The site on this actinomycete FAS1-like dehydratase domain-containing protein poses a mixed chemical problem. A strand offers backbone hydrogen bonds, while the surrounding surface combines hydrophobic side chains with arginines, so a binder must bury the nonpolar parts without stranding polar groups. All structures and binding outcomes here were computed, not measured.

Target sequence: MASVGQVQDITPFDHLLGTWSEARTAPYAVSLDSIRRFVQGAMNTDDVYGNTDAAVVARFGGVVAPPLYPLNVFVRALGTPDPLDRLRDDPHWDAAGGVAAYDLPPIDTPLVKTLNGGTEARVVALAKVGDRISTQARYLDITPREGKSGPLLIVRVEVRYFEQNGMDLLRTVRTLIRR

Starting minibinder: GVESELEIKDGKVELRQKKDNVTLIMVFPASPFKSAEDREEFREYVLRTFKILVKMEEKSKSELD

This is the structural model for those sequences.
């Protein structure tokens, strides 16, 4: 409760911000086979570029996965073999930015409809064969807005993907619009 | 349209690519990308990665809306 005569920009959701969810670790390490399947699925396979990309990026000291590979890790860990197109369409692929997928605390709001407001992906390192990838998420900000059809809540969720030594590979920020 | 920016700062190369509400940023040590050929390969790599990200966003947008 804000006191009279003092300007404070206190939102009802500030207590939710910045806290990482419990990390989840993929059950299997990165392998040549898992890399090949991601490349084939994401790049429509008959144009096999992935090995050429791996050779170029091997300047970083090893056999490496493509930059967005961590987004696919948990789909593979759930054990369902995929046709190449199904890897692209798998709900777990999209859940990498999802609030429910990371067991984040709920946002207490009557605005129950969720729209996709966009995605930023920041790649800072490439996964290597042998890496064990973990992931966790947090709220970055939760901001009320006035929209054409009434109030909106703009929610930004950050997900990090990191390897066994705690070093980041990929961070994503998804903007969700509650209305 | 597509916006593309390359920046070299603090010993790192950063390329940012944006279309509508989708942004890809790739950041690596600058030393492997000294020549113009190396930088062009990096741009192509970022572009291919960006196309994948855009495709994933189109699928996600369809599922939420």
């Amino acid at each position: 409760m804000a006191s009279v005569g003092q300007v404070q920009d206190i939102t009802p959701f500030d207590h939710l911000l910045g806290t990482w969810s419990e990390a989840r670790t993929a059950p299997y390490a990165v392998s040549l086979d898992s890399i090949r399947r991601f490349v084939q699925g994401a790049m429509n396979t008959d144009d096999v570029y992935g090995n050429t990309d791996a050779a170029v990026v091997a300047r970083f000291g090893g056999v490496v996965a493509p930059p967005l590979y961590p987004l696919n890790v948990f789909v593979r860990a759930l054990g369902t073999p995929d046709p190449l197109d199904r890897l692209r369409d798998d709900p777990h692929w999209d859940a990498a930015g999802g609030v429910a997928a990371y067991d984040l605390p709920p946002i207490d709001t009557p605005l129950v409809k969720t729209l996709n407001g966009g995605t930023e992906a920041r790649v800072v390192a490439l996964a290597k064969v042998g890496d064990r990838i973990s992931t966790q998420a947090r709220y970055l900000d939760i901001t009320p807005r006035e929209g054409k059809s009434g109030p909106l809540l703009i929610v930004r969720v950050e997900v990090r993907y990191f390897e066994q030594n705690g070093m980041d590979l990929l961070r994503t920020v998804r903007t969700l619009i509650r209305r | 349209g597509v916006e593309s920016e390359l920046e070299i700062k603090d010993g790192k190369v950063e390329l940012r690519q944006k279309k509508d509400n989708v942004t890809l940023i790739m950041v690596f040590p600058a030393s492997p990308f000294k020549s113009a050929e190396d930088r062009e390969e990096f741009r192509e790599y970022v572009l291919r990665t960006f196309k994948i990200l855009v495709k994933m966003e189109e699928k996600s947008k369809s599922e939420l809306d």

The binder's third strand paired with the target's Thr119, Ala121 and Val123, and its helix lay alongside. Each trial changed the template, the best design so far.

## Trial 1: M26L and L64F

The binder's strand residue Met26 packed against the target's Pro67 and Val123, and Leu64, ending the helix, against the target's Asn116. With both changed, predicted affinity fell sharply. Leu26 kept its partners, but Phe64 lay against the target's Pro91, suggesting that the ring redirected the helix end.

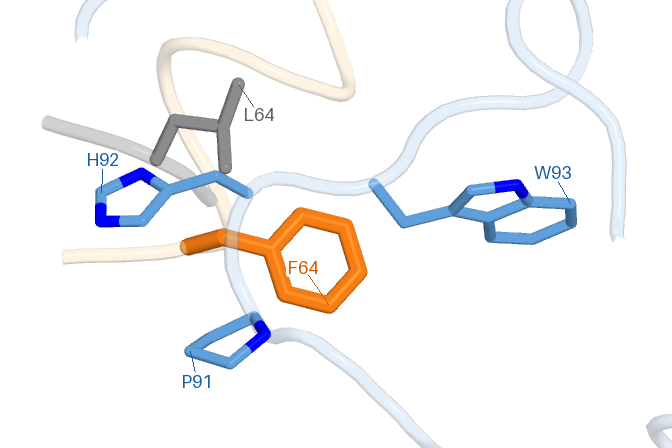
L64F near target Pro91, His92 and Trp93, with the old binder superimposed on the new pose (old side chain gray, new orange, target blue). Dashes in these pictures mark polar contacts in a single prediction; the discussion ignores those that don't recur across predictions.

## Trial 2: D38G and M56E

In the binder's helix, Asp38 formed a salt bridge with the target's Arg59, and Met56 grazed the target's Leu68 and Leu71. The modelled interface deteriorated badly. Gly38 could not make the bridge and Glu56 found no stable partner; introducing charge beside leucines was probably also costly.

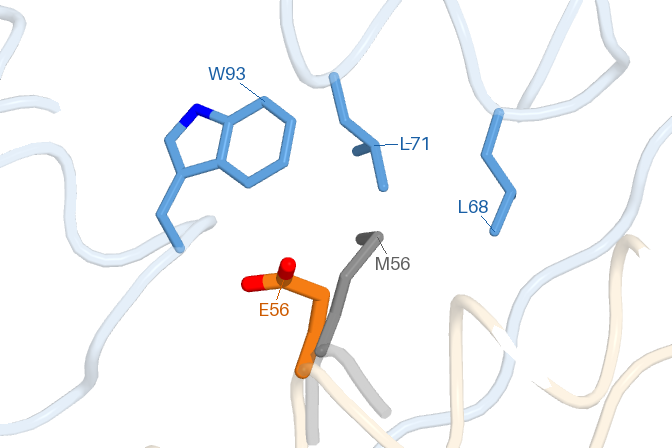
M56E with target Leu68, Leu71 and Trp93.

## Trial 3: M56I and L64N

The binder's Met56, skimming the target's leucines, changed together with Leu64, which rested on the target's Asn116. This was predicted to weaken binding. Ile56 only brushed the target's Leu71 and Ala95, and Asn64 its Thr114 to Asn116, perhaps because a small amide packs less well than leucine.

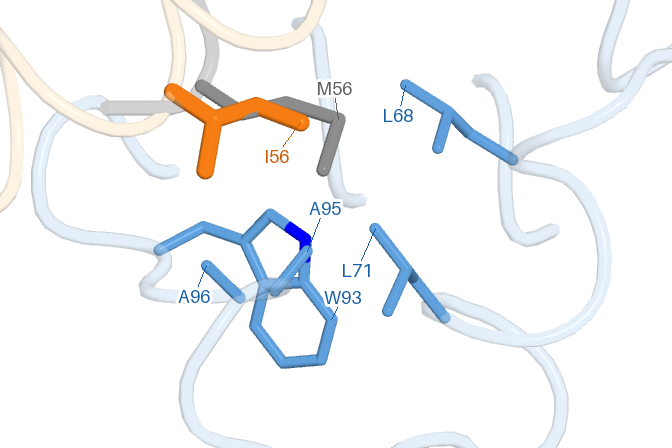
M56I with target Leu68, Leu71, Trp93, Ala95 and Ala96.

## Trial 4: L53G and E57D

On the binder's helix, Leu53 packed against the target's Leu68 and Ala121, while Glu57 hydrogen-bonded to its Asn116 and Thr119 and paired with Arg174. The changes were computed to be highly unfavorable. No reliable binding mode emerged. Glycine removes a hydrophobic anchor, and aspartate may be too short for those polar partners.

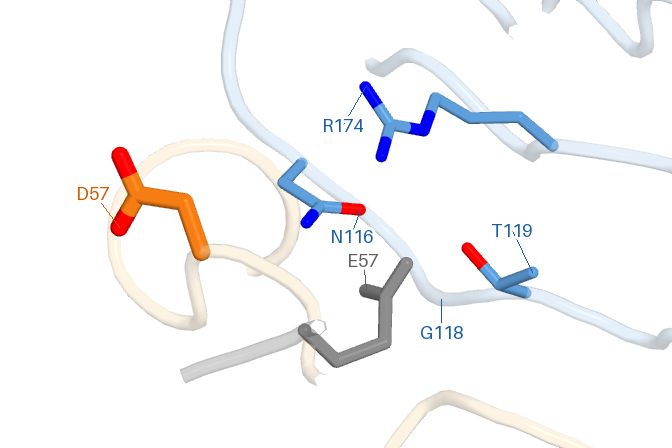
E57D superimposed on the earlier pose, with target Asn116, Gly118, Thr119 and Arg174.

## Trial 5: R48M and L64E

The binder's helical Arg48 lightly touched the target's Tyr49, and Leu64 leaned on the target's Asn116. Predicted affinity fell. Met48 reached the target's Asn44, but Glu64 made no lasting contact, possibly preferring solvent.

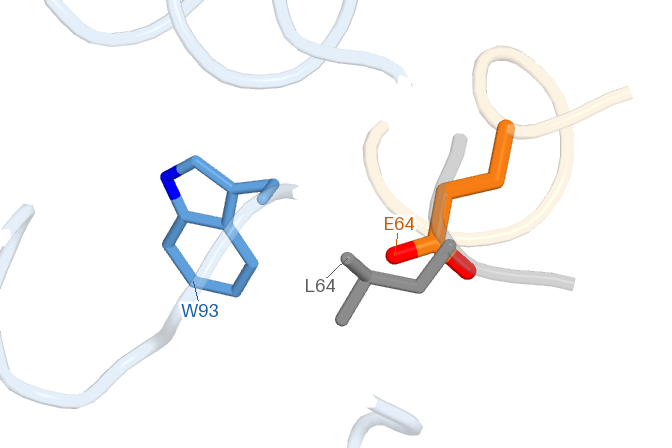
L64E near target Trp93, with the old binder superimposed on the new pose.

## Trial 6: I52V and K55M

Ile52 of the binder's helix lay against the target's Ala42 and Leu68, whereas nearby Lys55 had no regular partner. The modelled interface deteriorated. Met55 stayed unengaged and Val52 retained only Leu68, so the shorter side chain may have underfilled this hydrophobic patch.

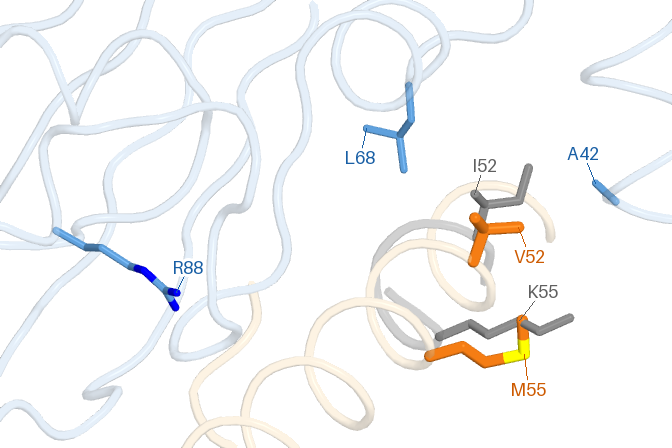
I52V and K55M with target Ala42, Leu68 and Arg88.

## Trial 7: K55I and D65L

The binder's Lys55 stood clear of the target, and its terminal Asp65 just reached the target's Leu115. Replacing them was predicted to weaken binding greatly. Ile55 remained free and Leu65 met the target's Arg88, while the binder's Asn21 lost a hydrogen bond and its Leu53 left the target's Ala121. The new tail contact may have disturbed the fit elsewhere.

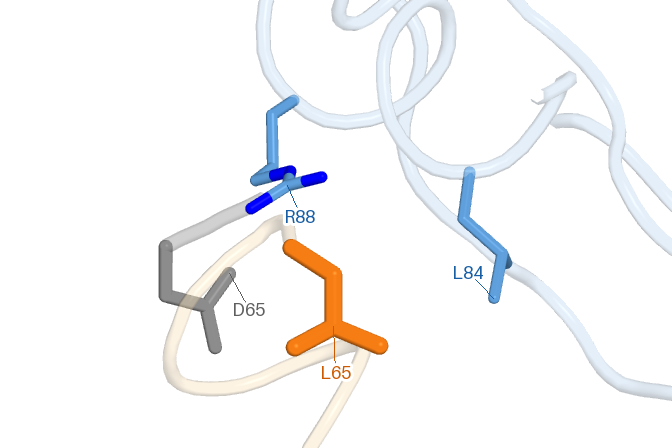
D65L near target Leu84 and Arg88, with the old binder superimposed on the new pose.

## Trial 8: E41R and E57G

Both helix glutamates made salt bridges, the binder's Glu41 with the target's Arg59 and its Glu57 with the target's Arg174. Predicted affinity dropped steeply. Arg41 put positive charge beside Arg59, and Gly57 merely grazed the target's Asn116. Repulsion and lost polar bonds probably compounded each other.

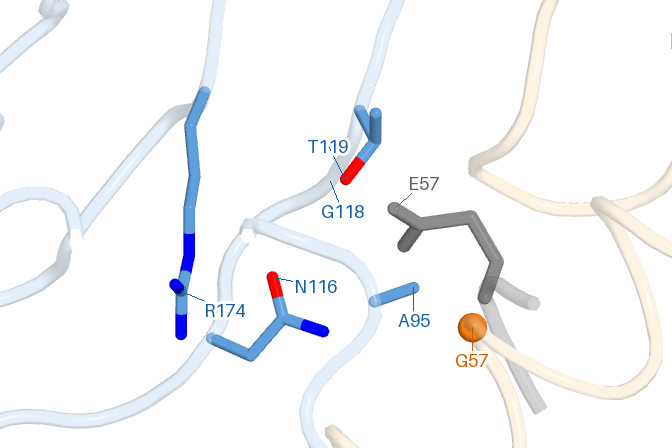
E57G with target Ala95, Asn116, Gly118, Thr119 and Arg174.

## Trial 9: V22L and L53D

Val22, on the binder's strand, brushed the target's Thr119, and Leu53 covered the target's Leu68 and Ala121. This pair was computed to be strongly unfavorable, leaving no dependable pose. Both trials that changed Leu53 ended this way, suggesting that it needs hydrophobic bulk, though neither isolated it.

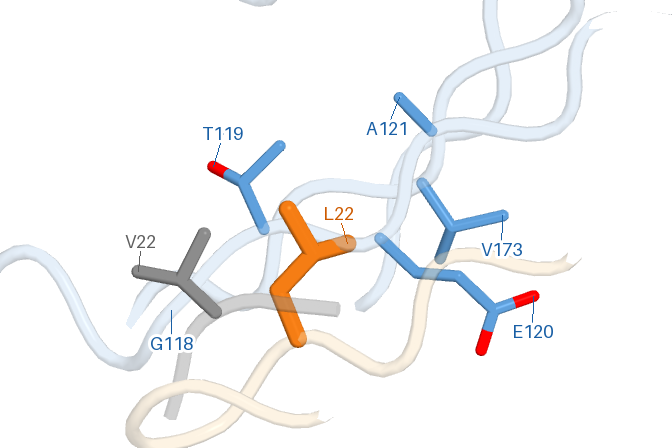
V22L superimposed on the earlier pose, with target Gly118 to Ala121 and Val173.

## Trial 10: K61S and E63A

Late in the binder's helix, Lys61 made glancing contact with the target's Asn116, and Glu63 had no consistent partner. The modelled interface improved, and this design became the template. Ser61 hydrogen-bonded to Asn116, while Ala63 remained uninvolved. A short hydroxyl plausibly suits that amide better than a flexible lysine, although either change could have contributed.

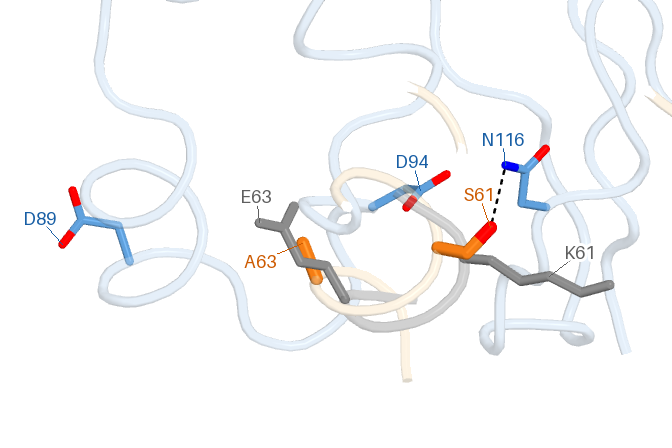
K61S and E63A with target Asp89, Asp94 and Asn116.

## Trial 11: M26I and E41D

The binder's Met26 sat against the target's Pro67 and Val123, and Glu41 paired with the target's Arg59. Predicted affinity fell a long way. Ile26 kept its partners, but Asp41 disengaged, the binder shifted, and its Phe28 left the target's Phe60. Aspartate may have lacked the reach to hold Arg59.

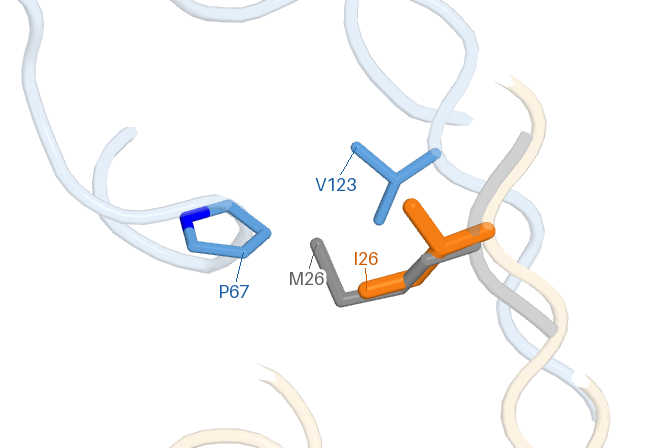
M26I with target Pro67 and Val123, the old binder superimposed on the new pose.

## Trial 12: R16H and M26I

Arg16, on the binder's second strand, lay near the like charge of the target's Arg122; Met26 touched the target's Pro67 and Val123. The changes were predicted to weaken binding. His16 made no persistent contact, and Ile26 kept both partners. Again the binder shifted and its Phe28 left the target's Phe60, while its Glu14 lost a salt bridge to Arg122. The recurring shift hints that branched isoleucine fits awkwardly.

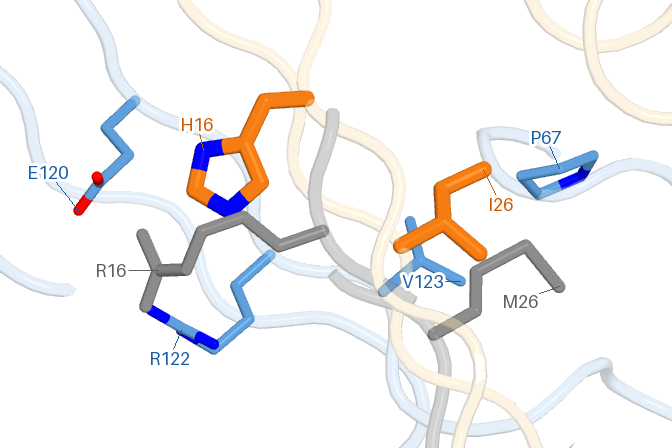
M26I and R16H with target Pro67, Glu120, Arg122 and Val123.

## Trial 13: T23Y and F28L

On the binder's strand, Thr23 paired with the target's backbone and touched its Glu120, while Phe28 contacted the target's Phe60 and Val124 to Leu126. The modelled interface deteriorated. Tyr23 preserved its contacts, but Leu28 missed Phe60 and the binder moved, losing its Glu14 salt bridge. The larger aromatic ring had probably helped hold this end in place.

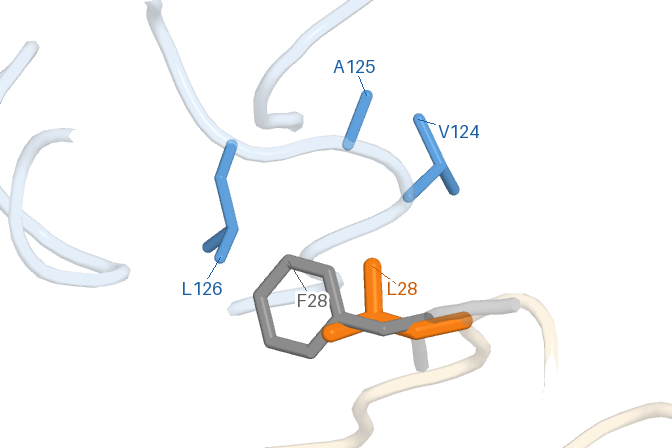
F28L with target Val124, Ala125 and Leu126, the old binder superimposed on the new pose.

## Trial 14: L24A and D38A

The binder's strand residue Leu24 packed against the target's Ala121, and Asp38 bridged to the target's Arg59. Trimming both was computed to be very unfavorable. No convincing complex formed, presumably because alanine could replace neither the packing nor the charge.

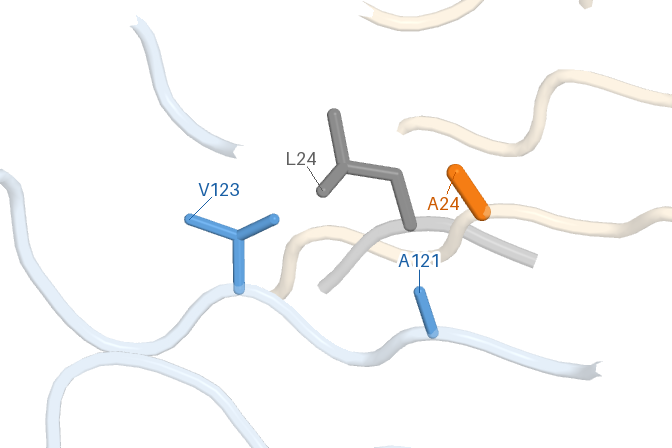
L24A with target Ala121 and Val123.

## Trial 15: N21Q and P32L

In the binder's loops, Asn21 hydrogen-bonded to the target's Gly117 and Thr119 and touched Gly118, while Pro32 rested on the target's Arg59. Predicted affinity rose, and both changes entered the template. Gln21 kept the Thr119 bond but only packed against Gly117. Leu32 contacted the target's Arg59 and Phe60 and made a backbone hydrogen bond to Arg59. Its greater reach and freer backbone are a plausible, though unisolated, explanation.

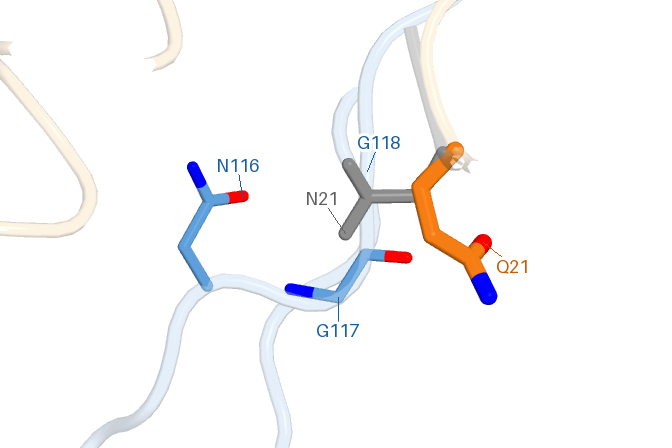
N21Q with target Asn116, Gly117 and Gly118.

## Trial 16: M26V and E57H

The binder's Met26 spanned the target's Pro67 and Val123, and Glu57 linked the target's Asn116, Thr119 and Arg174. These changes were predicted to weaken binding. Val26 retained only Val123 and His57 only Asn116, while the binder's Ile52, Leu53 and Met56 each lost packing. Losing the carboxylate may have loosened the helix against the target.

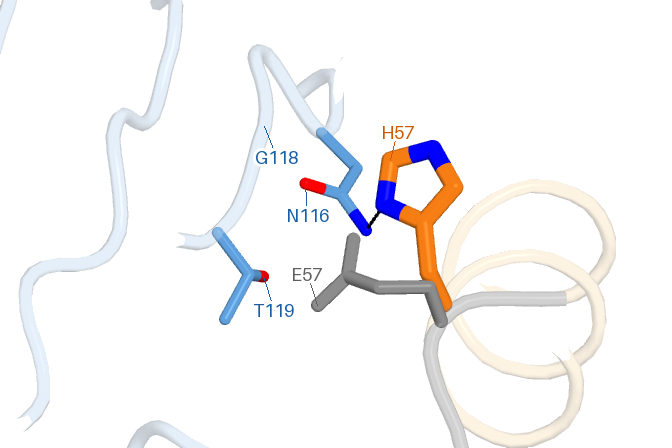
E57H with target Asn116, Gly118 and Thr119, the old binder superimposed on the new pose.

## What the target wants

The best design came from trial 15 and carried N21Q, P32L, K61S and E63A. Its modelled interface was confidently placed and far better than the starting one.

Final sequence: GVESELEIKDGKVELRQKKDQVTLIMVFPASLFKSAEDREEFREYVLRTFKILVKMEEKSSSALD

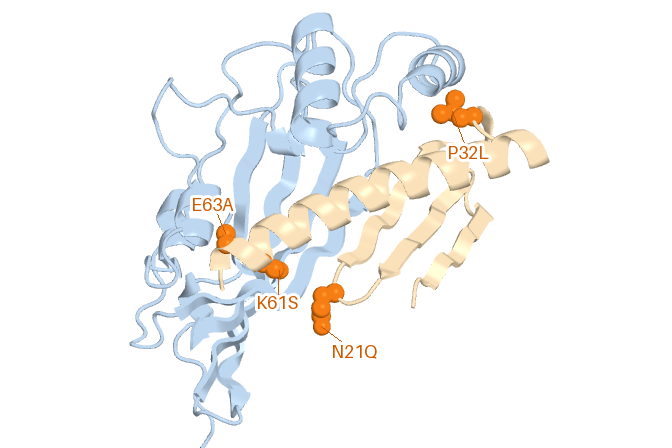
The final complex, with the target pale blue, the binder pale orange and changed side chains as orange spheres.

Because changes always came in pairs, individual preferences remain inferences. The predictions favor a binder strand paired with the target's Thr119 to Val123, backed by hydrophobic side chains: Leu24 and Leu53 over the target's Ala121, Met26 at its Pro67, and Ile52 at its Leu68. Around the target's Phe60, they favor the binder's aromatic Phe28 and aliphatic Leu32.

The target's arginines appear to want acids of sufficient reach, with the binder's Asp38 and Glu41 at Arg59, Glu57 at Arg174, and Glu14 at Arg122. The target's Asn116 seems well served by the binder's small polar Ser61 and nonpolar Leu64. The predictions argue against shortening or removing those acids, placing positive charge beside Arg59, and shrinking or charging the hydrophobic anchors.